# Nanobody substitutions against an AsnC family transcriptional regulator

Target, an AsnC family transcriptional regulator from Nitrosotalea: MLQTSQLDRNVETTCVMINCESGSEGRIIDKIREIQGVKECVRTTGPYDILAIIESNTVELLKEIIENKIRKIQSVNATTTLVIATKF

Starting nanobody, numbered sequentially along the chain: EVQLVESGGGLVQPGGSLRLSCAASGGTISSGFIGWFRQAPGKEREFVAAIHLRLRVLAYADSVKGRFTISADNSKNTAYLQMNSLKPEDTAVYYCAKSSNGEFRDWGQGTLVTVSS

The two are predicted to dock like this:
Amino acid sequence: MLQTSQLDRNVETTCVMINCESGSEGRIIDKIREIQGVKECVRTTGPYDILAIIESNTVELLKEIIENKIRKIQSVNATTTLVIATKF
Amino acid sequence: EVQLVESGGGLVQPGGSLRLSCAASGGTISSGFIGWFRQAPGKEREFVAAIHLRLRVLAYADSVKGRFTISADNSKNTAYLQMNSLKPEDTAVYYCAKSSNGEFRDWGQGTLVTVSS
């Protein structure tokens, strides 16, 4: 047993809203789902195109996923974190 | 297929409050997002708020953050939207929606909220 996320009880979670070029949503969703830490990704409507749930060990790592992975996908125009690390 | 029935809409003055309910049947609300969208006259339908019970995540549109609160009661298979500090621009038909397979697929018929002095 080398490592497992089951041994780490500090899980930070956030929901990120994503805007992208029209027609690119499916490809972008597929790419987002390949990112480690993405737990769910759905297409939506209104001021945003895609809703994604991401988890990581720290808020800093969540921001890194958003800034350096999600925002770097071709045709992603903007990201907005509507609620940071909300658990209930 | 999950059937969704909204209730709680009505006429309210600016600054007032309403609580919307979304009762689900034919499936559980705990598998994916359940949430609220709205459509004002002449506008496209827009995301308002959603809750993911399994992953324990809440999401709100910027326009309602701090004023609206989404919640759910898994034992009643029902989601709620508490709307406070209502403004005329909140006037819309509010739809409950449930996600599956990467899309919001199940939709209610909507409940009208009118905010008018």

All structures and binding changes here are computed predictions, not measurements.

## 1. Leu55 to Phe, Val57 to Thr, Phe104 to Val

How does the starting nanobody respond to these substitutions?

Result: Computed binding drops sharply. Originally, CDR2 residues Leu55 and Val57 share target Ile53, while Phe104 in CDR3 covers target Val42 and Thr44. Reshaping these hydrophobic contacts together may spoil the fit, but the mutant has no reliable pose to check.

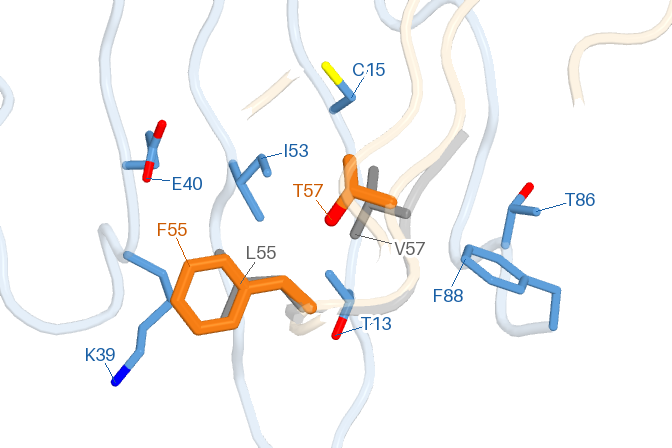
Val57 to Thr and Leu55 to Phe on the earlier pose near target Thr13 and Ile53, with old side chains gray, new ones orange and target residues blue. In every panel, a dashed line is a polar contact in that particular model; the text counts only contacts that most of the models share.

## 2. Val57 to Pro, Gly102 to Thr

What follows from changing CDR2 and CDR3 together?

Result: The pair is predicted to impair binding, and the pose becomes uncertain. Val57 normally touches target Thr13 and Ile53, and Gly102 makes a backbone hydrogen bond with target Arg43. Proline may distort CDR2, though its effect is not isolated.

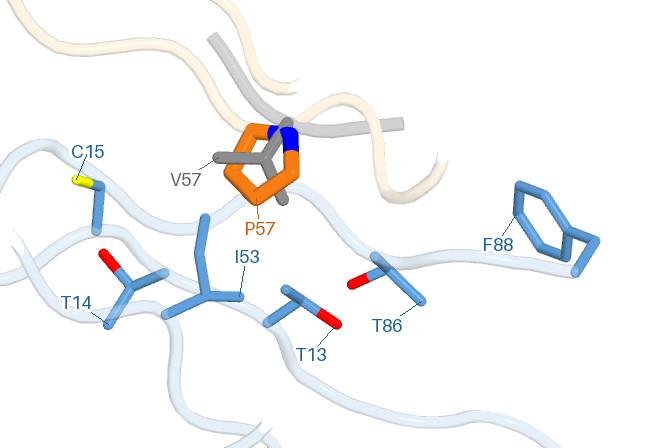
Val57 to Pro near target Thr13 and Ile53.

## 3. Ile51 to Lys, Ala59 to Lys

What do two lysines do in CDR2?

Result: Computed binding falls steeply, with no dependable placement. The original Ile51 rests against target Phe88, and Ala59 against target Cys15. Long, charged side chains probably suit these nonpolar surroundings poorly.

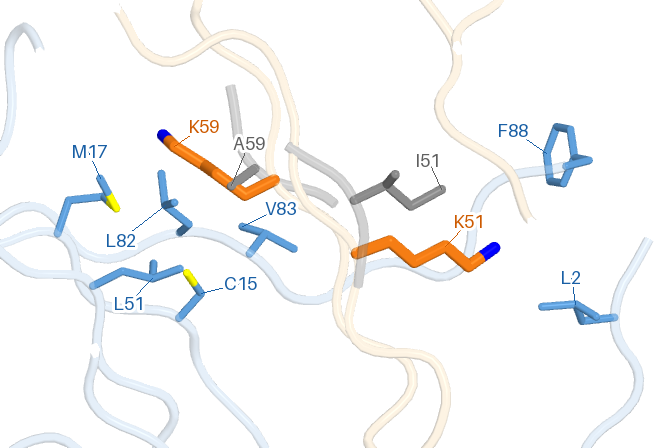
Ala59 to Lys and Ile51 to Lys near target Cys15 and Phe88.

## 4. Arg56 to Ser, Ser99 to Arg

What if arginine moves from CDR2 to CDR3?

Result: The exchange is predicted to impair binding severely. In the working design, Arg56 lies against target Phe88 and Ser99 grazes target Glu40 and Val42. Arginine may crowd the latter site, but the mutant's position is unresolved.

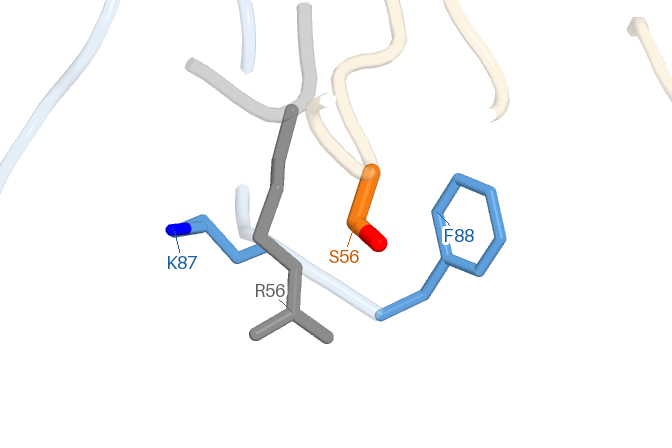
Arg56 to Ser near target Lys87 and Phe88.

## 5. Leu53 to His, Arg56 to Gln

How do these polar CDR2 replacements fare?

Result: Computed binding is essentially unchanged, so the working design stays. Both positions keep their contact with target Phe88. Gln56 also hydrogen-bonds to its backbone and touches target Lys87, without evident benefit.

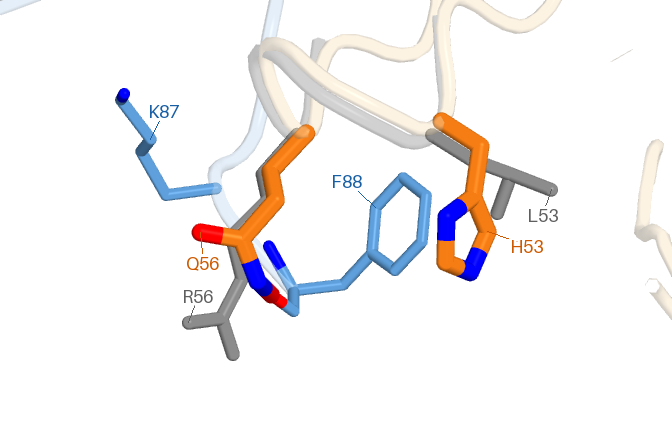
Arg56 to Gln and Leu53 to His near target Lys87 and Phe88.

## 6. Arg56 to Lys, Ser99 to His

What happens with a different pair at positions 56 and 99?

Result: Computed binding goes far down, and no clear pose emerges. Lysine preserves the charge beside target Phe88, and mutant 5 tolerates losing Arg56. Suspicion therefore falls on enlarging Ser99 beside target Glu40 and Val42, as in mutant 4.

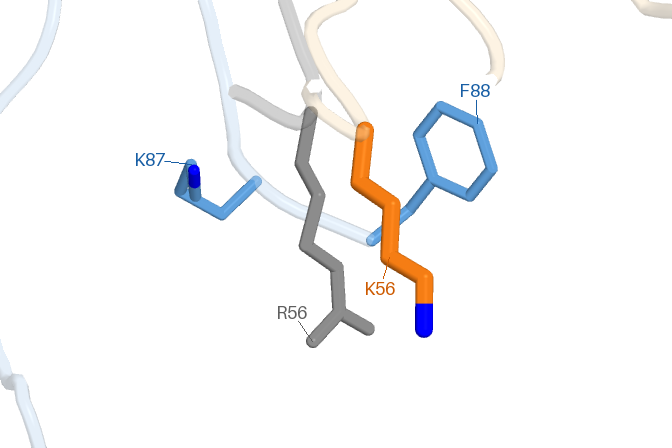
Arg56 to Lys near target Lys87 and Phe88.

## 7. Leu58 to Thr, Ala59 to Pro, Gly102 to Thr

What is the effect of two threonines and a proline?

Result: Computed binding goes up, and this becomes the working design. Thr102 keeps the backbone bond with target Arg43 and adds a side chain that reaches helical target residues Ile29 and Arg33. Neighboring Asn101 gains a hydrogen bond to that arginine.

In CDR2, Pro59 extends the target Cys15 contact to Met17, while positions 51, 53 and 58 leave target Phe88. The new packing plausibly outweighs that loss, though the substitutions share the credit.

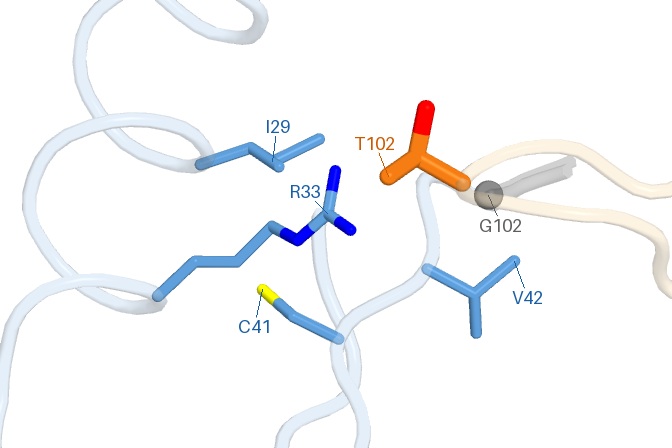
Gly102 to Thr near target Ile29 and Arg33.

## 8. Phe33 to Arg, Thr58 to Gly, Thr102 to Ala

How does a substitution in each CDR affect the working design?

Result: A large loss of binding is predicted, with no trustworthy pose. Phe33 in CDR1 ordinarily covers target Glu40, Val42, Leu51 and Ile53, a mostly hydrophobic strand surface ill suited to arginine. Alanine also offers less to the target helix than Thr102, while Thr58 has little contact to lose.

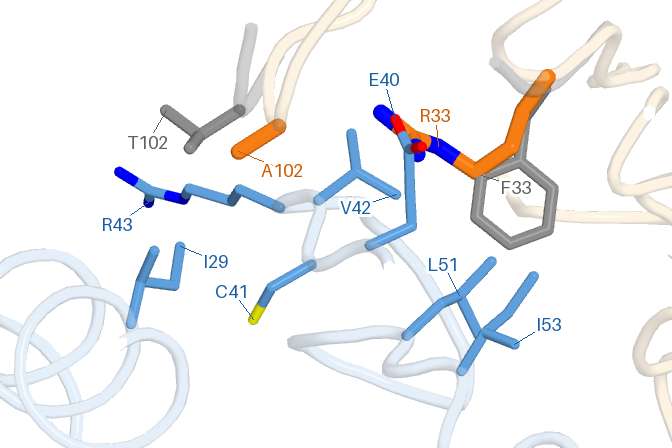
Thr102 to Ala and Phe33 to Arg on the earlier pose, near target Ile29, Val42 and Ile53.

## 9. Phe33 to Asn, Asn101 to Arg, Glu103 to Phe

What does this combination of CDR1 and CDR3 substitutions do?

Result: Computed binding drops heavily, and placement is unreliable. Asparagine removes the ring covering target Val42, Leu51 and Ile53. Arg101 may repel target Arg33, the hydrogen-bond partner of Asn101. Glu103 only brushes the target, leaving its replacement hard to judge.

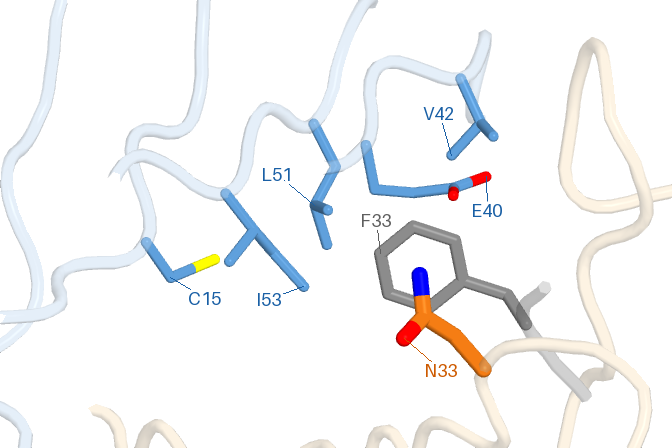
Phe33 to Asn near target Val42, Leu51 and Ile53.

## 10. Leu55 to Met, Val57 to Gly, Thr102 to Asp

What comes of methionine and glycine in CDR2, with aspartate in CDR3?

Result: These are predicted to impair binding greatly. Met55 reaches more of the target, adding Lys39 and Glu55, but Gly57 loses target Cys15 and scarcely meets Ile53. Despite its complementary charge, Asp102 loses contact with target Arg33, as does Asn101. The losses apparently dominate.

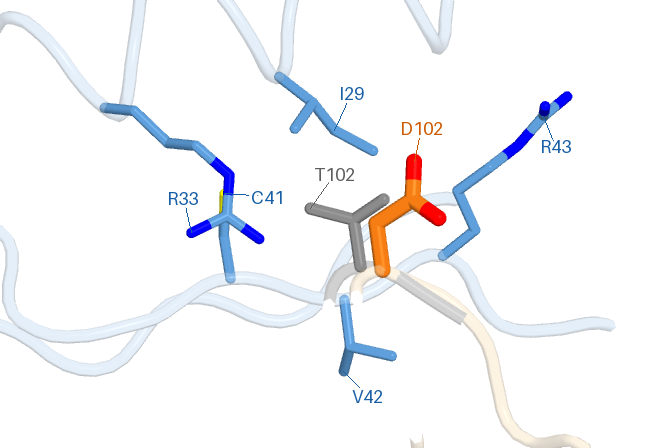
Thr102 to Asp near target Ile29 and Arg33.

## 11. Arg54 to Lys, Asn101 to Asp

How do two substitutions of similar size perform?

Result: Computed binding rises, and both are kept. Position 54 in CDR2 has no stable target contact either way, which points toward Asp101. It places negative charge near target Arg33, although the hydrogen bond modelled here involves backbone. Framework contacts also shift, so the cause remains uncertain.

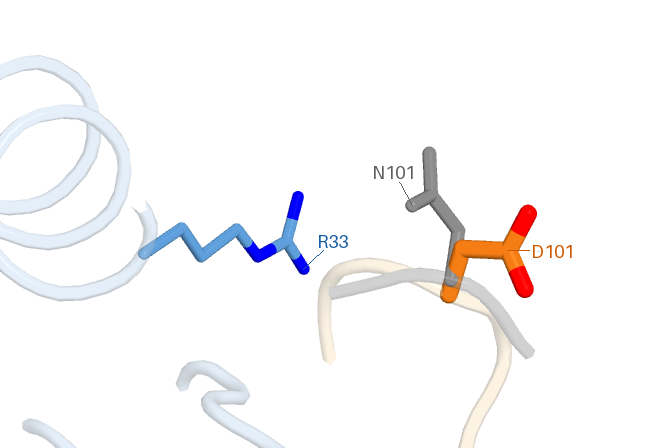
Asn101 to Asp beside target Arg33.

## 12. Leu55 to Tyr, Val57 to Ile

What do larger side chains do at these CDR2 positions?

Result: They are predicted to improve binding and join the working design. Both retain contact with target Ile53. Tyr55 adds target Thr13 and Lys39, while a backbone bond to target Lys87 disappears. Ile57 extends from target Cys15 to Thr13 and Thr14. Fuller coverage of the strands probably helps.

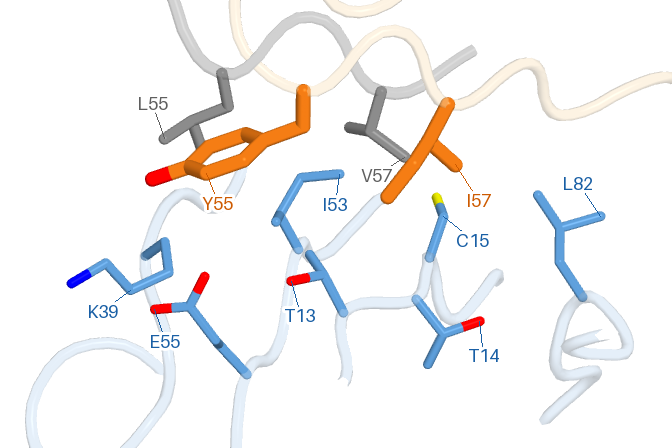
Val57 to Ile and Leu55 to Tyr near target Thr13, Lys39 and Ile53.

## 13. Ile57 to Val, Pro59 to Ala, Thr102 to Gly

What happens when these positions revert to their starting residues?

Result: Computed binding goes down substantially. Val57 loses target Ile53, Ala59 loses target Leu82, and Gly102 loses target Ile29 and Arg33. The working design's salt bridge from Asp101 to that arginine also vanishes. The backbone bond with target Arg43 survives, suggesting it cannot compensate for lost side-chain contacts.

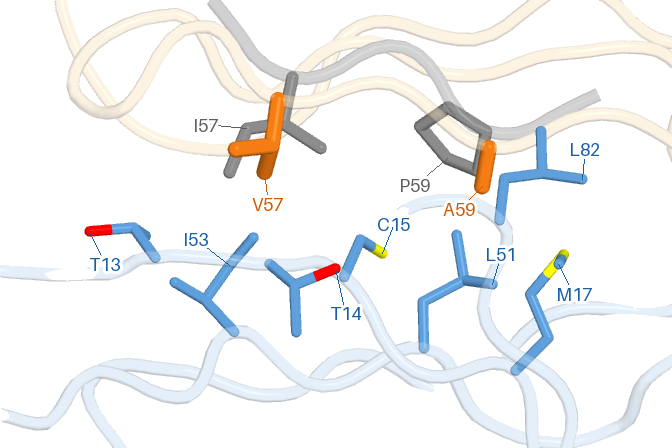
Ile57 to Val and Pro59 to Ala near target Cys15, Ile53 and Leu82.

## 14. Ser31 to Thr, Gly32 to Gln, Ile57 to Gln

How do a threonine and two glutamines fare in CDR1 and CDR2?

Result: Computed binding goes up, and all three carry forward. Gln57 preserves isoleucine's packing while its amide hydrogen-bonds to the backbone of target Thr13 and Cys15. Tyr55 also gains target Glu40 and Glu55. Since Thr31 only skims target Glu40 and Gln32 makes no lasting contact, Gln57 is the likeliest contributor.

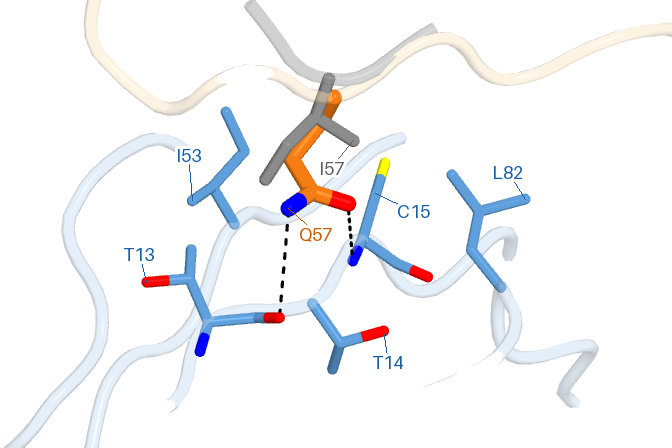
Ile57 to Gln near target Thr13, Thr14 and Cys15.

## 15. Phe33 to Gln, Arg56 to Leu

What follows from glutamine in CDR1 and leucine in CDR2?

Result: The prediction is much weaker binding, without a settled pose. Arg56 by now only brushes target Leu7, whereas Phe33 covers target Val42, Leu51 and Ile53. As in mutants 8 and 9, losing that hydrophobic ring is the probable cause.

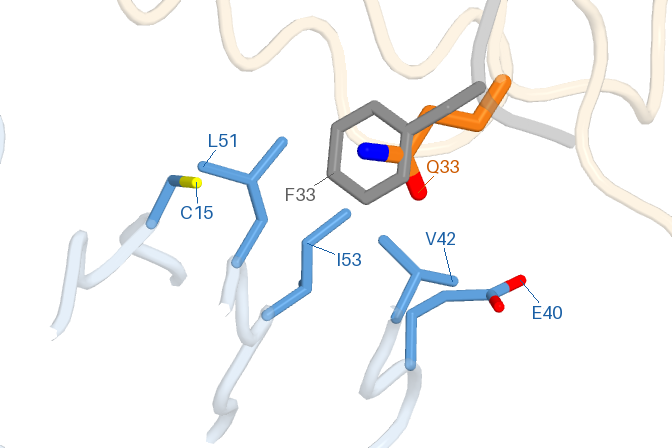
Phe33 to Gln on the earlier pose, near target Val42, Leu51 and Ile53.

## 16. Lys54 to Tyr, Arg56 to Val, Thr102 to Trp

What do two aromatic residues and a valine do?

Result: Computed binding declines. Neither Tyr54 nor Val56 steadily contacts the target. Trp102 keeps threonine's contacts and adds packing against target Arg43, but Phe104 loses target Leu51. The bulky ring may displace CDR3, though the contacts do not settle this.

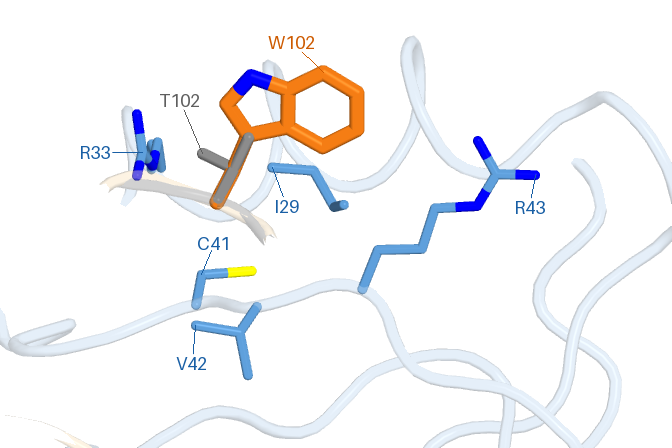
Thr102 to Trp near target Ile29, Arg33 and Arg43.

## What the predictions favor

Mutant 14 is best overall, with a confidently modelled interface and far better predicted binding than the start.

Final nanobody: EVQLVESGGGLVQPGGSLRLSCAASGGTISTQFIGWFRQAPGKEREFVAAIHLKYRQTPYADSVKGRFTISADNSKNTAYLQMNSLKPEDTAVYYCAKSSDTEFRDWGQGTLVTVSS

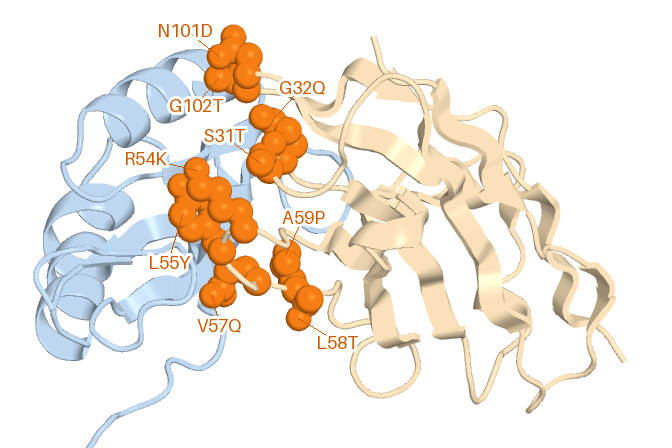
The final complex, target pale blue and nanobody pale orange, with substituted side chains as orange spheres.

On the target's strands, the predictions favor hydrophobic Phe33 over Val42, Leu51 and Ile53, supported by Phe104. In CDR2, they favor broad packing from Tyr55, a Gln57 that both packs and bonds to the target backbone, and Pro59 against target Cys15, Met17 and Leu82. The unchanged His52 hydrogen-bonds to target Glu40, while framework Arg45, Phe47 and Asp62 engage the target loop spanning Thr45 to Tyr48.

At the target helix, they favor acidic Asp101 opposite Arg33 and compact Thr102 against Ile29 and Arg33, with its backbone bonded to target Arg43. Contact with target Phe88 appears dispensable.

They disfavor polar or charged replacements for Phe33, lysines at nanobody positions 51 and 59, bulk at 99, glycine or proline at 57, and replacing Thr102. Each of these warnings rests on mutants with several substitutions.